Fitting a helical minibinder to an OmpR family regulator

An acidic helical surface poses an awkward chemical problem. Its hydrophobic side chains lie among carboxylates, amides and hydroxyls, and a binder must cover the former without stranding the latter away from water. The target here, a DNA-binding response regulator of the OmpR family from Halolamina, presented such a surface to a minibinder of 65 residues.

Target sequence: MVSIDPAGSPVVLVIDDDEDVRNTYELWLDHDWETYTAEDGQTALSILSPAVDVVVLDRMMPGLSGGDVLDAMQDREADPRVVLVTAVSPEPEIVETPFDAYLPKPVDREELNETVRKLLGRDKQDDRLREYYRLVEKRATLETEIPEHVLVEDERYEQLTYRIAELEEDLNQDLNDLDSDEFVALIDDVV

Starting binder sequence: MNRLERAFVLAFLRYLALVRARNRKYGPLSEREIERRAFEFAADEFAPDEGDRRYYERIYRRIFN

Here is the predicted structure of the unmutated complex.
């Protein structure tokens, strides 16, 4: 049951078929956030609601894929941030998966909690610089996990690179009107 | 901060994201080491000699400590 609080106790949903992993992640996350777990995509869909802020998703589940769960979220008007956690080497399909962060297993407590905390901070942040950093972070993850020859042929990777360049140009032009102290304050807020 | 300094900061953010992504896969760098490597990559791009490097080190420290 999700408690309603304007200042927010955020809700995290962990989806992983490994009971030990689910219990471990729940223990780590429940300290700071209201955490629910699901052993598969079908169970996740029964819990899913607009109240879920972050999904920690294992891509390798029997039956229902991570992509299928994310598609179903759109049907339910849920728009959580997605942390993709997996032991499997990335496949070209990962480029199609809408994720906001990627963590290869094994994940430790500090890494998982910091990633979730960062994604939950979205609504208190400066839009363009924060979006810029989020996109370069996504690109860095893809470049680290996927072979270059696959990425350079993918239209979505090309669009990501174009969007990053567009934001960089915008930030350089718009930030030219700020004095140095204003620019430093803006950058400091992002990092 | 002039245009070149702002470009340096954006480059630092790009390298920071890259080093963090690689560290998540390969570890075990501390956050300080991650930041230092990101700075070194950006500095190599913008200030290959020692004199220019000190200038960007001051910018980095003012912004990121």
């Amino acid at each position: 049951m999700v408690s309603i609080d304007p200042a927010g106790s955020p809700v995290v949903l962990v989806i992983d078929d490994d009971e030990d992993v689910r219990n471990t992640y729940e223990l780590w996350l429940d300290h700071d956030w209201e955490t629910y777990t699901a052993e598969d995509g079908q169970t996740a869909l029964s819990i899913l609601s607009p109240a879920v802020d972050v999904v920690v998703l294992d891509r390798m589940m029997p039956g229902l894929s991570g992509g299928d769960v994310l598609d179903a979220m759109q049907d339910r008007e849920a728009d959580p941030r997605v942390v993709l956690v997996t032991a499997v080497s990335p496949e070209p399909e990962i480029v199609e998966t809408p994720f906001d962060a990627y963590l290869p297993k094994p994940v430790d407590r500090e890494e998982l909690n910091e990633t979730v905390r960062k994604l939950l901070g979205r609504d208190k942040q400066d839009d363009r610089l924060r979006e810029y950093y989020r996109l370069v972070e996504k690109r860095a993850t893809l470049e680290t996990e996927i072979p270059e020859h696959v990425l350079v042929e993918d239209e979505r990777y090309e669009q990501l690179t174009y969007r990053i360049a567009e934001l960089e140009e915008d930030l350089n032009q718009d930030l030219n009107d700020l004095d140095s102290d204003e620019f430093v304050a803006l950058i400091d807020d992002v990092v | 901060m002039n245009r070149l300094e702002r470009a340096f900061v954006l480059a630092f953010l790009r390298y920071l994201a890259l080093v963090r992504a690689r560290n998540r896969k390969y570890g075990p760098l501390s956050e300080r080491e991650i930041e230092r490597r990101a700075f070194e990559f950006a500095a190599d791009e913008f200030a290959p000699d020692e004199g220019d490097r000190r200038y960007y080190e001051r910018i980095y420290r003012r912004i990121f400590n």

All structures and outcomes described here are model predictions, and none was tested experimentally. The binder's first helix initially lay along the target, with R6 at target N176 and F183, L10 at target Y132, E168 and L171, and K25 at target T144 and E145. Each variant was built on, and compared with, the best design so far, called the template. Substitutions always refer to the binder.

The binder was first altered by M1Y+L13W+L18T, and its predicted grip was greatly loosened. M1 had rested on target S180 and F183, while L13 and L18, in the first helix, had covered target Y133 and A140. The variant had no reliable placement on the target. Crowding by the larger rings or loss of nonpolar surface at position 18 could have been responsible.

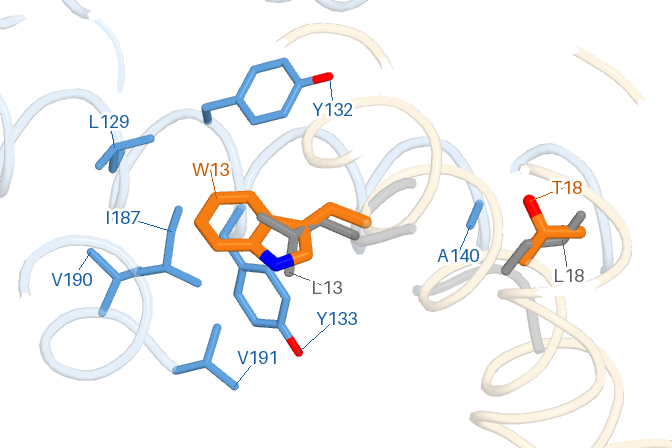
L13W and L18T near target Y132, Y133 and A140, with old side chains in gray, new ones in orange and target residues in blue. Dashes in these pictures mark polar contacts in a single prediction; the text counts only contacts that most of the models share.

As a result of M1L+L10F+F12Y, predicted affinity increased, and this variant became the template. F10 kept the leucine's contacts with target Y132, E168 and L171 and also reached N172, suggesting that a flat ring filled this site more completely. L1 retained a backbone hydrogen bond to target S180 and packing against F183, while position 12 made no consistent contact with either ring. Binder R3 and R6 also gained hydrogen bonds to target N172. No substitution could be credited individually.

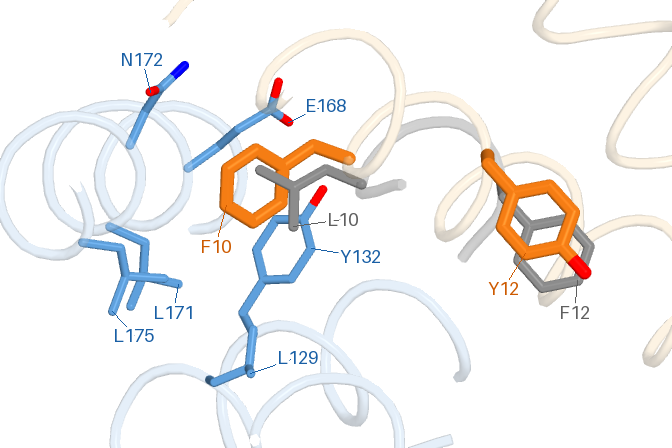
L10F and F12Y, with target Y132, E168, L171 and N172.

The R6L variant was predicted to engage the target more strongly than the template did, and replaced it. Near the start of the first helix, arginine had hydrogen-bonded to target N172 and N176 while lying against L175 and F183. Leucine touched all four without those bonds. The backbone of binder L1 now paired with that of target D177 and L178, and the R3 backbone bond moved from target N172 to N176. A compact hydrocarbon probably suited the site because it covered L175 and F183 without confining a flexible, charged group.

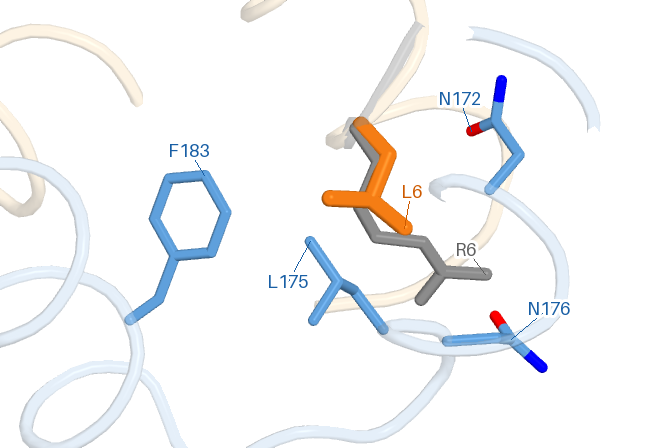
R6L among target N172, L175, N176 and F183, with the old binder laid onto the new pose.

Under L6M+R20Y+I63K, predicted binding was much worse. M6 lost the leucine's contact with target N176. Further along the helix, Y20 only grazed target Y133, to which arginine had hydrogen-bonded. In the third helix, K63 traded packing on target F183 for a salt bridge with D188. The new ion pair evidently did not offset the losses, whose separate costs were unknown.

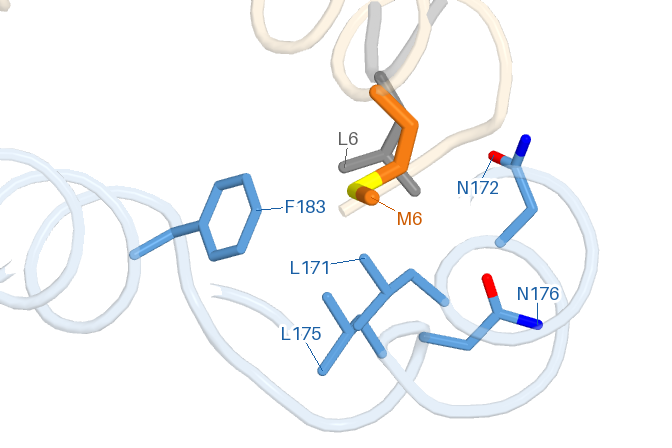
L6M beside target N172, L175, N176 and F183.

Modelling of N2Y+L6Q+F10N placed it far below the template, with no dependable bound arrangement. N2, in the N-terminal loop, had scarcely met target N176, but L6 and F10 had covered a patch including target Y132, L171, L175 and F183. Putting two polar amides there plausibly removed much of the hydrophobic incentive to associate.

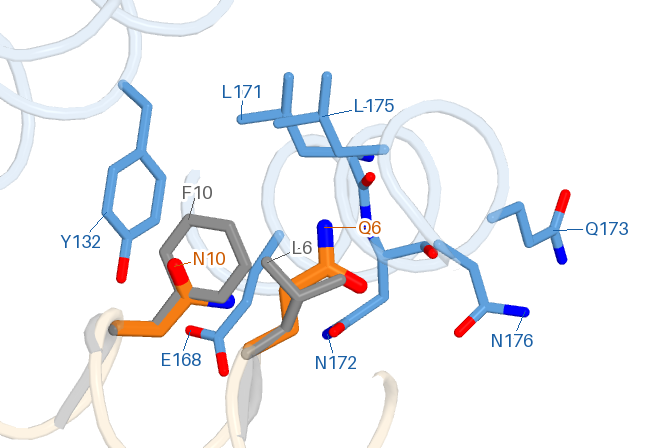
F10N and L6Q near target Y132, L171, N172 and L175, with the variant laid onto the earlier design's pose.

When F10Y was introduced, much looser binding was predicted. Tyrosine kept all four of the phenylalanine's target partners and added a hydrogen bond to N172, although binder L6 lost its contact with that residue. These small shifts hardly explained so large a decline. The hydroxyl may have been cramped, or may have given up more bonding to water than it recovered.

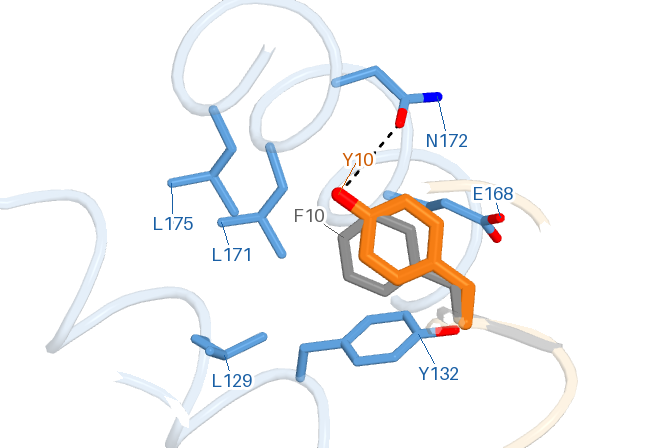
F10Y among target Y132, E168, L171 and N172.

The binder was next altered by L16F, and its predicted grip stayed about as it was, so the template was kept. Both side chains reached from the middle of the first helix to V191, the target's last residue. The ring found no additional partner, which may explain why its extra surface brought no benefit.

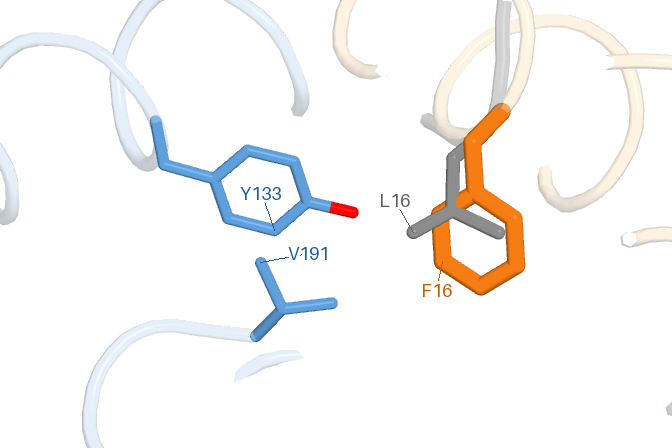
L16F near target Y133 and V191.

As a result of L16M+R20E+R62K, expected affinity decreased. M16 left target V191 and only brushed Y133. E20 lost the arginine's hydrogen bond to target Y133 and brought a negative charge near E137. In the third helix, K62 still touched target S180 but no longer hydrogen-bonded to it. Repulsion from the acidic surface was a reasonable suspect, though it was not isolated.

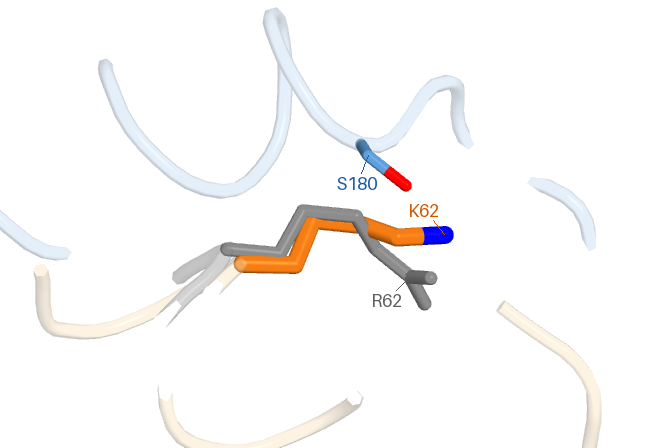
R62K beside target S180.

The R22L variant was predicted to engage the target less strongly than the template did. Leucine, like arginine, lay against target T144, but binder K25 lost its packing on T144 and E145. Arginine may have suited this polar end of the interface through its charge or by helping to position K25.

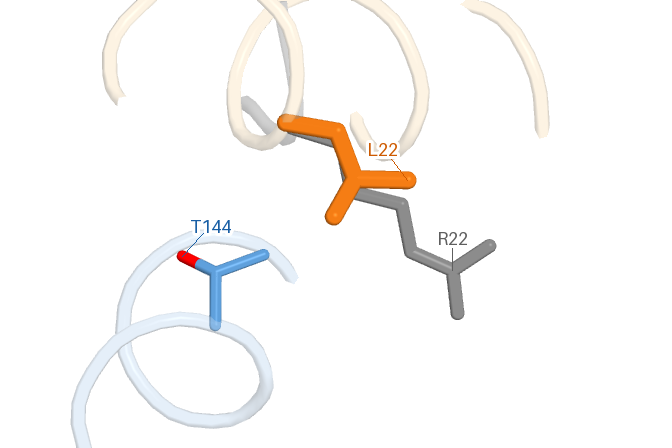
R22L beside target T144.

Under L6I+F10L+R14I, computed binding was far worse, and no convincing complex emerged. Binder R14 had lain on target V136 and formed a salt bridge with E168, despite the like charge of nearby R139. Isoleucine could not make that bridge, and two new beta-branched residues may also have weakened the helix. Leucine at position 10 had been compatible with the starting complex, so it was unlikely to be the sole cause.

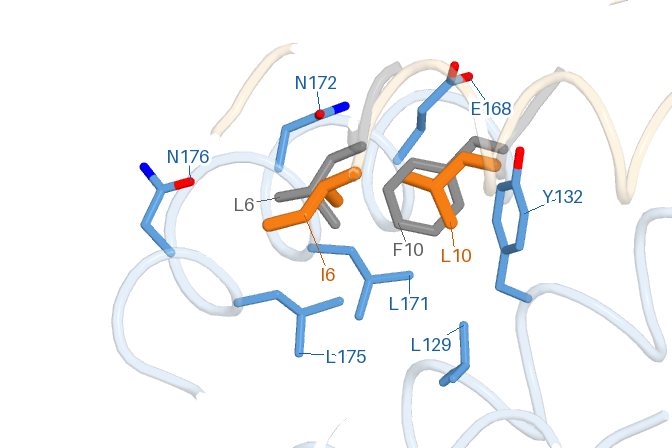
F10L and L6I near target Y132, L171, L175 and N176.

Modelling of I63L placed it about level with the template, which was retained. Leucine kept the contact with target F183 and added S180, while binder F64 gained contact with F183 and binder L6 lost it. The third helix apparently accommodated either aliphatic shape by redistributing the packing.

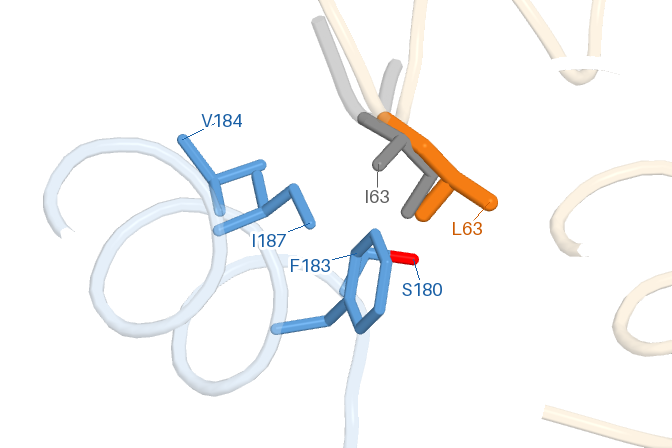
I63L near target S180, F183, V184 and I187.

When L6Q was introduced alone, looser binding was predicted. Glutamine made only glancing contact with target N172, L175 and N176 and none with F183. The backbone bonds from binder L1 to target D177 and from binder R3 to target N176 also disappeared. Despite the neighboring asparagines, this position seemed to reward hydrophobic packing over a matching amide.

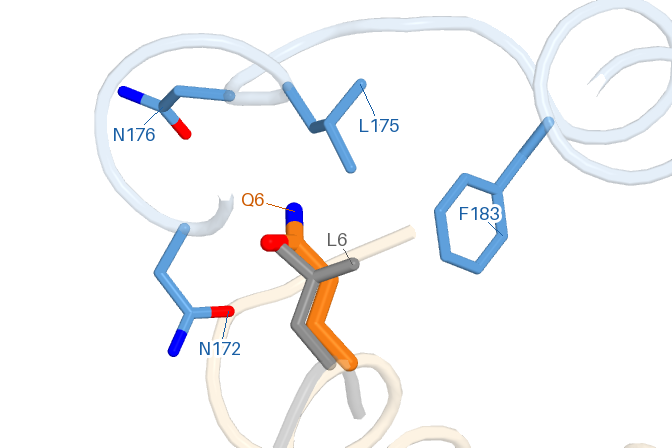
L6Q near target N172, L175, N176 and F183.

The binder was then altered by L1M+L6R+A47G, and its predicted grip was loosened. R6 recovered its hydrogen bonds to target N172 and N176, but M1, though still on target F183, lacked the backbone pairing with D177 and L178. Loop position 47 had no lasting target contact before or after. The result agreed with the earlier preference for leucine at position 6, although the other substitutions may have contributed.

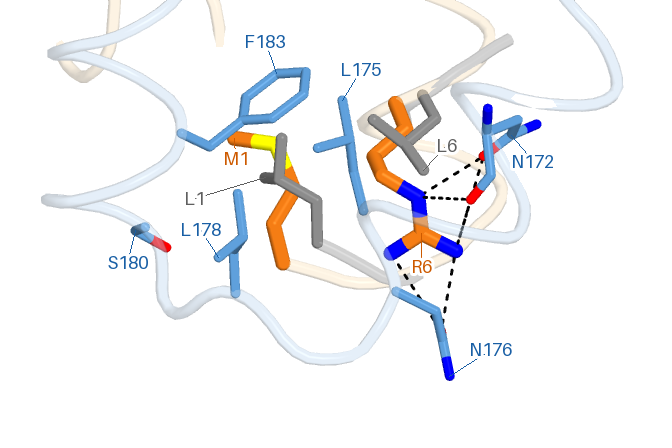
L6R and L1M near target N172, N176, L178 and F183.

As a result of A21L, predicted affinity decreased sharply. Alanine, late in the first helix, had sat against target A140. Leucine also reached target T144, but binder L18 lost A140, and more distant contacts were lost too, from binder F10 to target N172 and binder L1 to target D177. The larger side chain probably acted as a wedge between closely approaching helices.

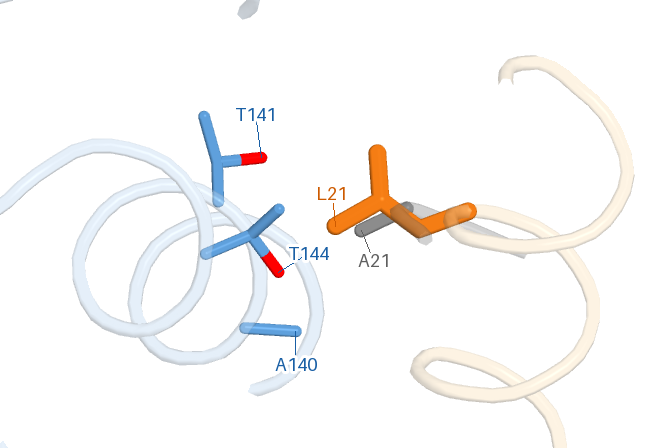
A21L beside target A140, T141 and T144.

The L1V variant was expected to engage the target about as strongly as the template did, and was not adopted. Valine preserved both the packing on target F183 and the backbone bonds to D177 and L178. Since those bonds use main-chain atoms, a shorter aliphatic side chain could apparently serve equally well.

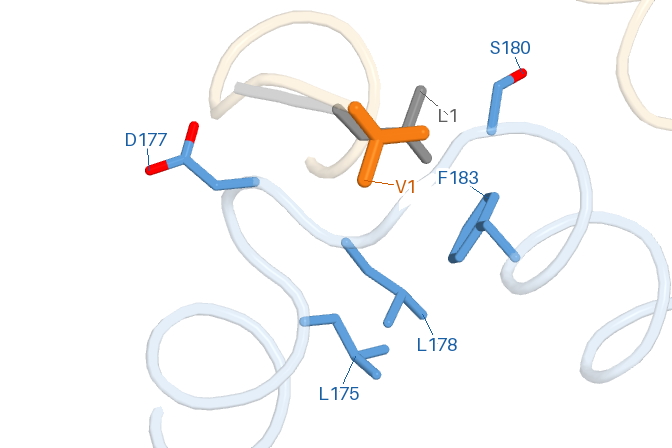
L1V near target D177, L178 and F183.

Under R3E, predicted binding was essentially unaffected, and the template stood. At the start of the first helix, R3 had bonded to target N176 through its backbone, whereas E3 made only a marginal contact there. Neither that bond nor the positive charge appeared essential.

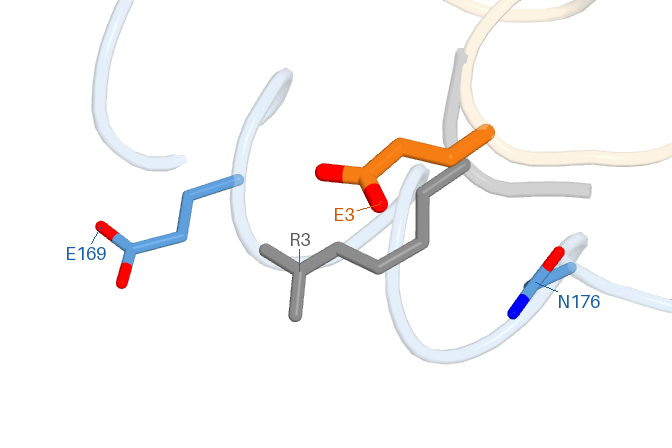
R3E near target E169 and N176.

The best design overall was therefore the R6L variant, which carried M1L+R6L+L10F+F12Y relative to the start. It was predicted to bind far better than the starting binder, with a confidently modelled interface.

Final binder sequence: LNRLELAFVFAYLRYLALVRARNRKYGPLSEREIERRAFEFAADEFAPDEGDRRYYERIYRRIFN

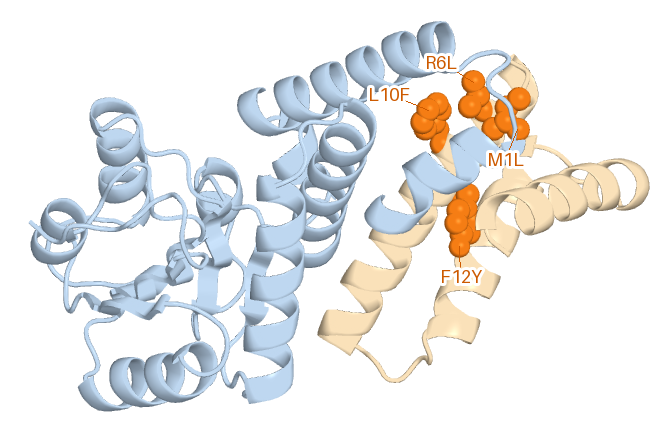
The whole final complex, with the target in pale blue, the binder in pale orange and side chains that differ from the start as orange spheres.

The predictions favored a binder whose first helix covered the target's hydrophobic patch with closely fitting side chains. At position 6, against target L175 and F183, they preferred leucine to arginine or glutamine. At position 10, beside target Y132 and L171, they strongly preferred phenylalanine to tyrosine. Position 21 needed to stay small opposite target A140, and arginine did better than leucine at position 22. Leucine or valine served at position 1, whose backbone paired with target D177 and L178, and positions 16 and 63 each accepted a second hydrophobic shape.

Binder L13 on target Y133, the salt bridges from binder R14 and K25 to target E168 and E145, and the bond from binder R20 to target Y133 also formed part of the interface, although none of these residues was varied alone. Overall, the predictions argued against bulk where the helices met closely and against polar groups on the hydrophobic patch, even when they offered an extra hydrogen bond.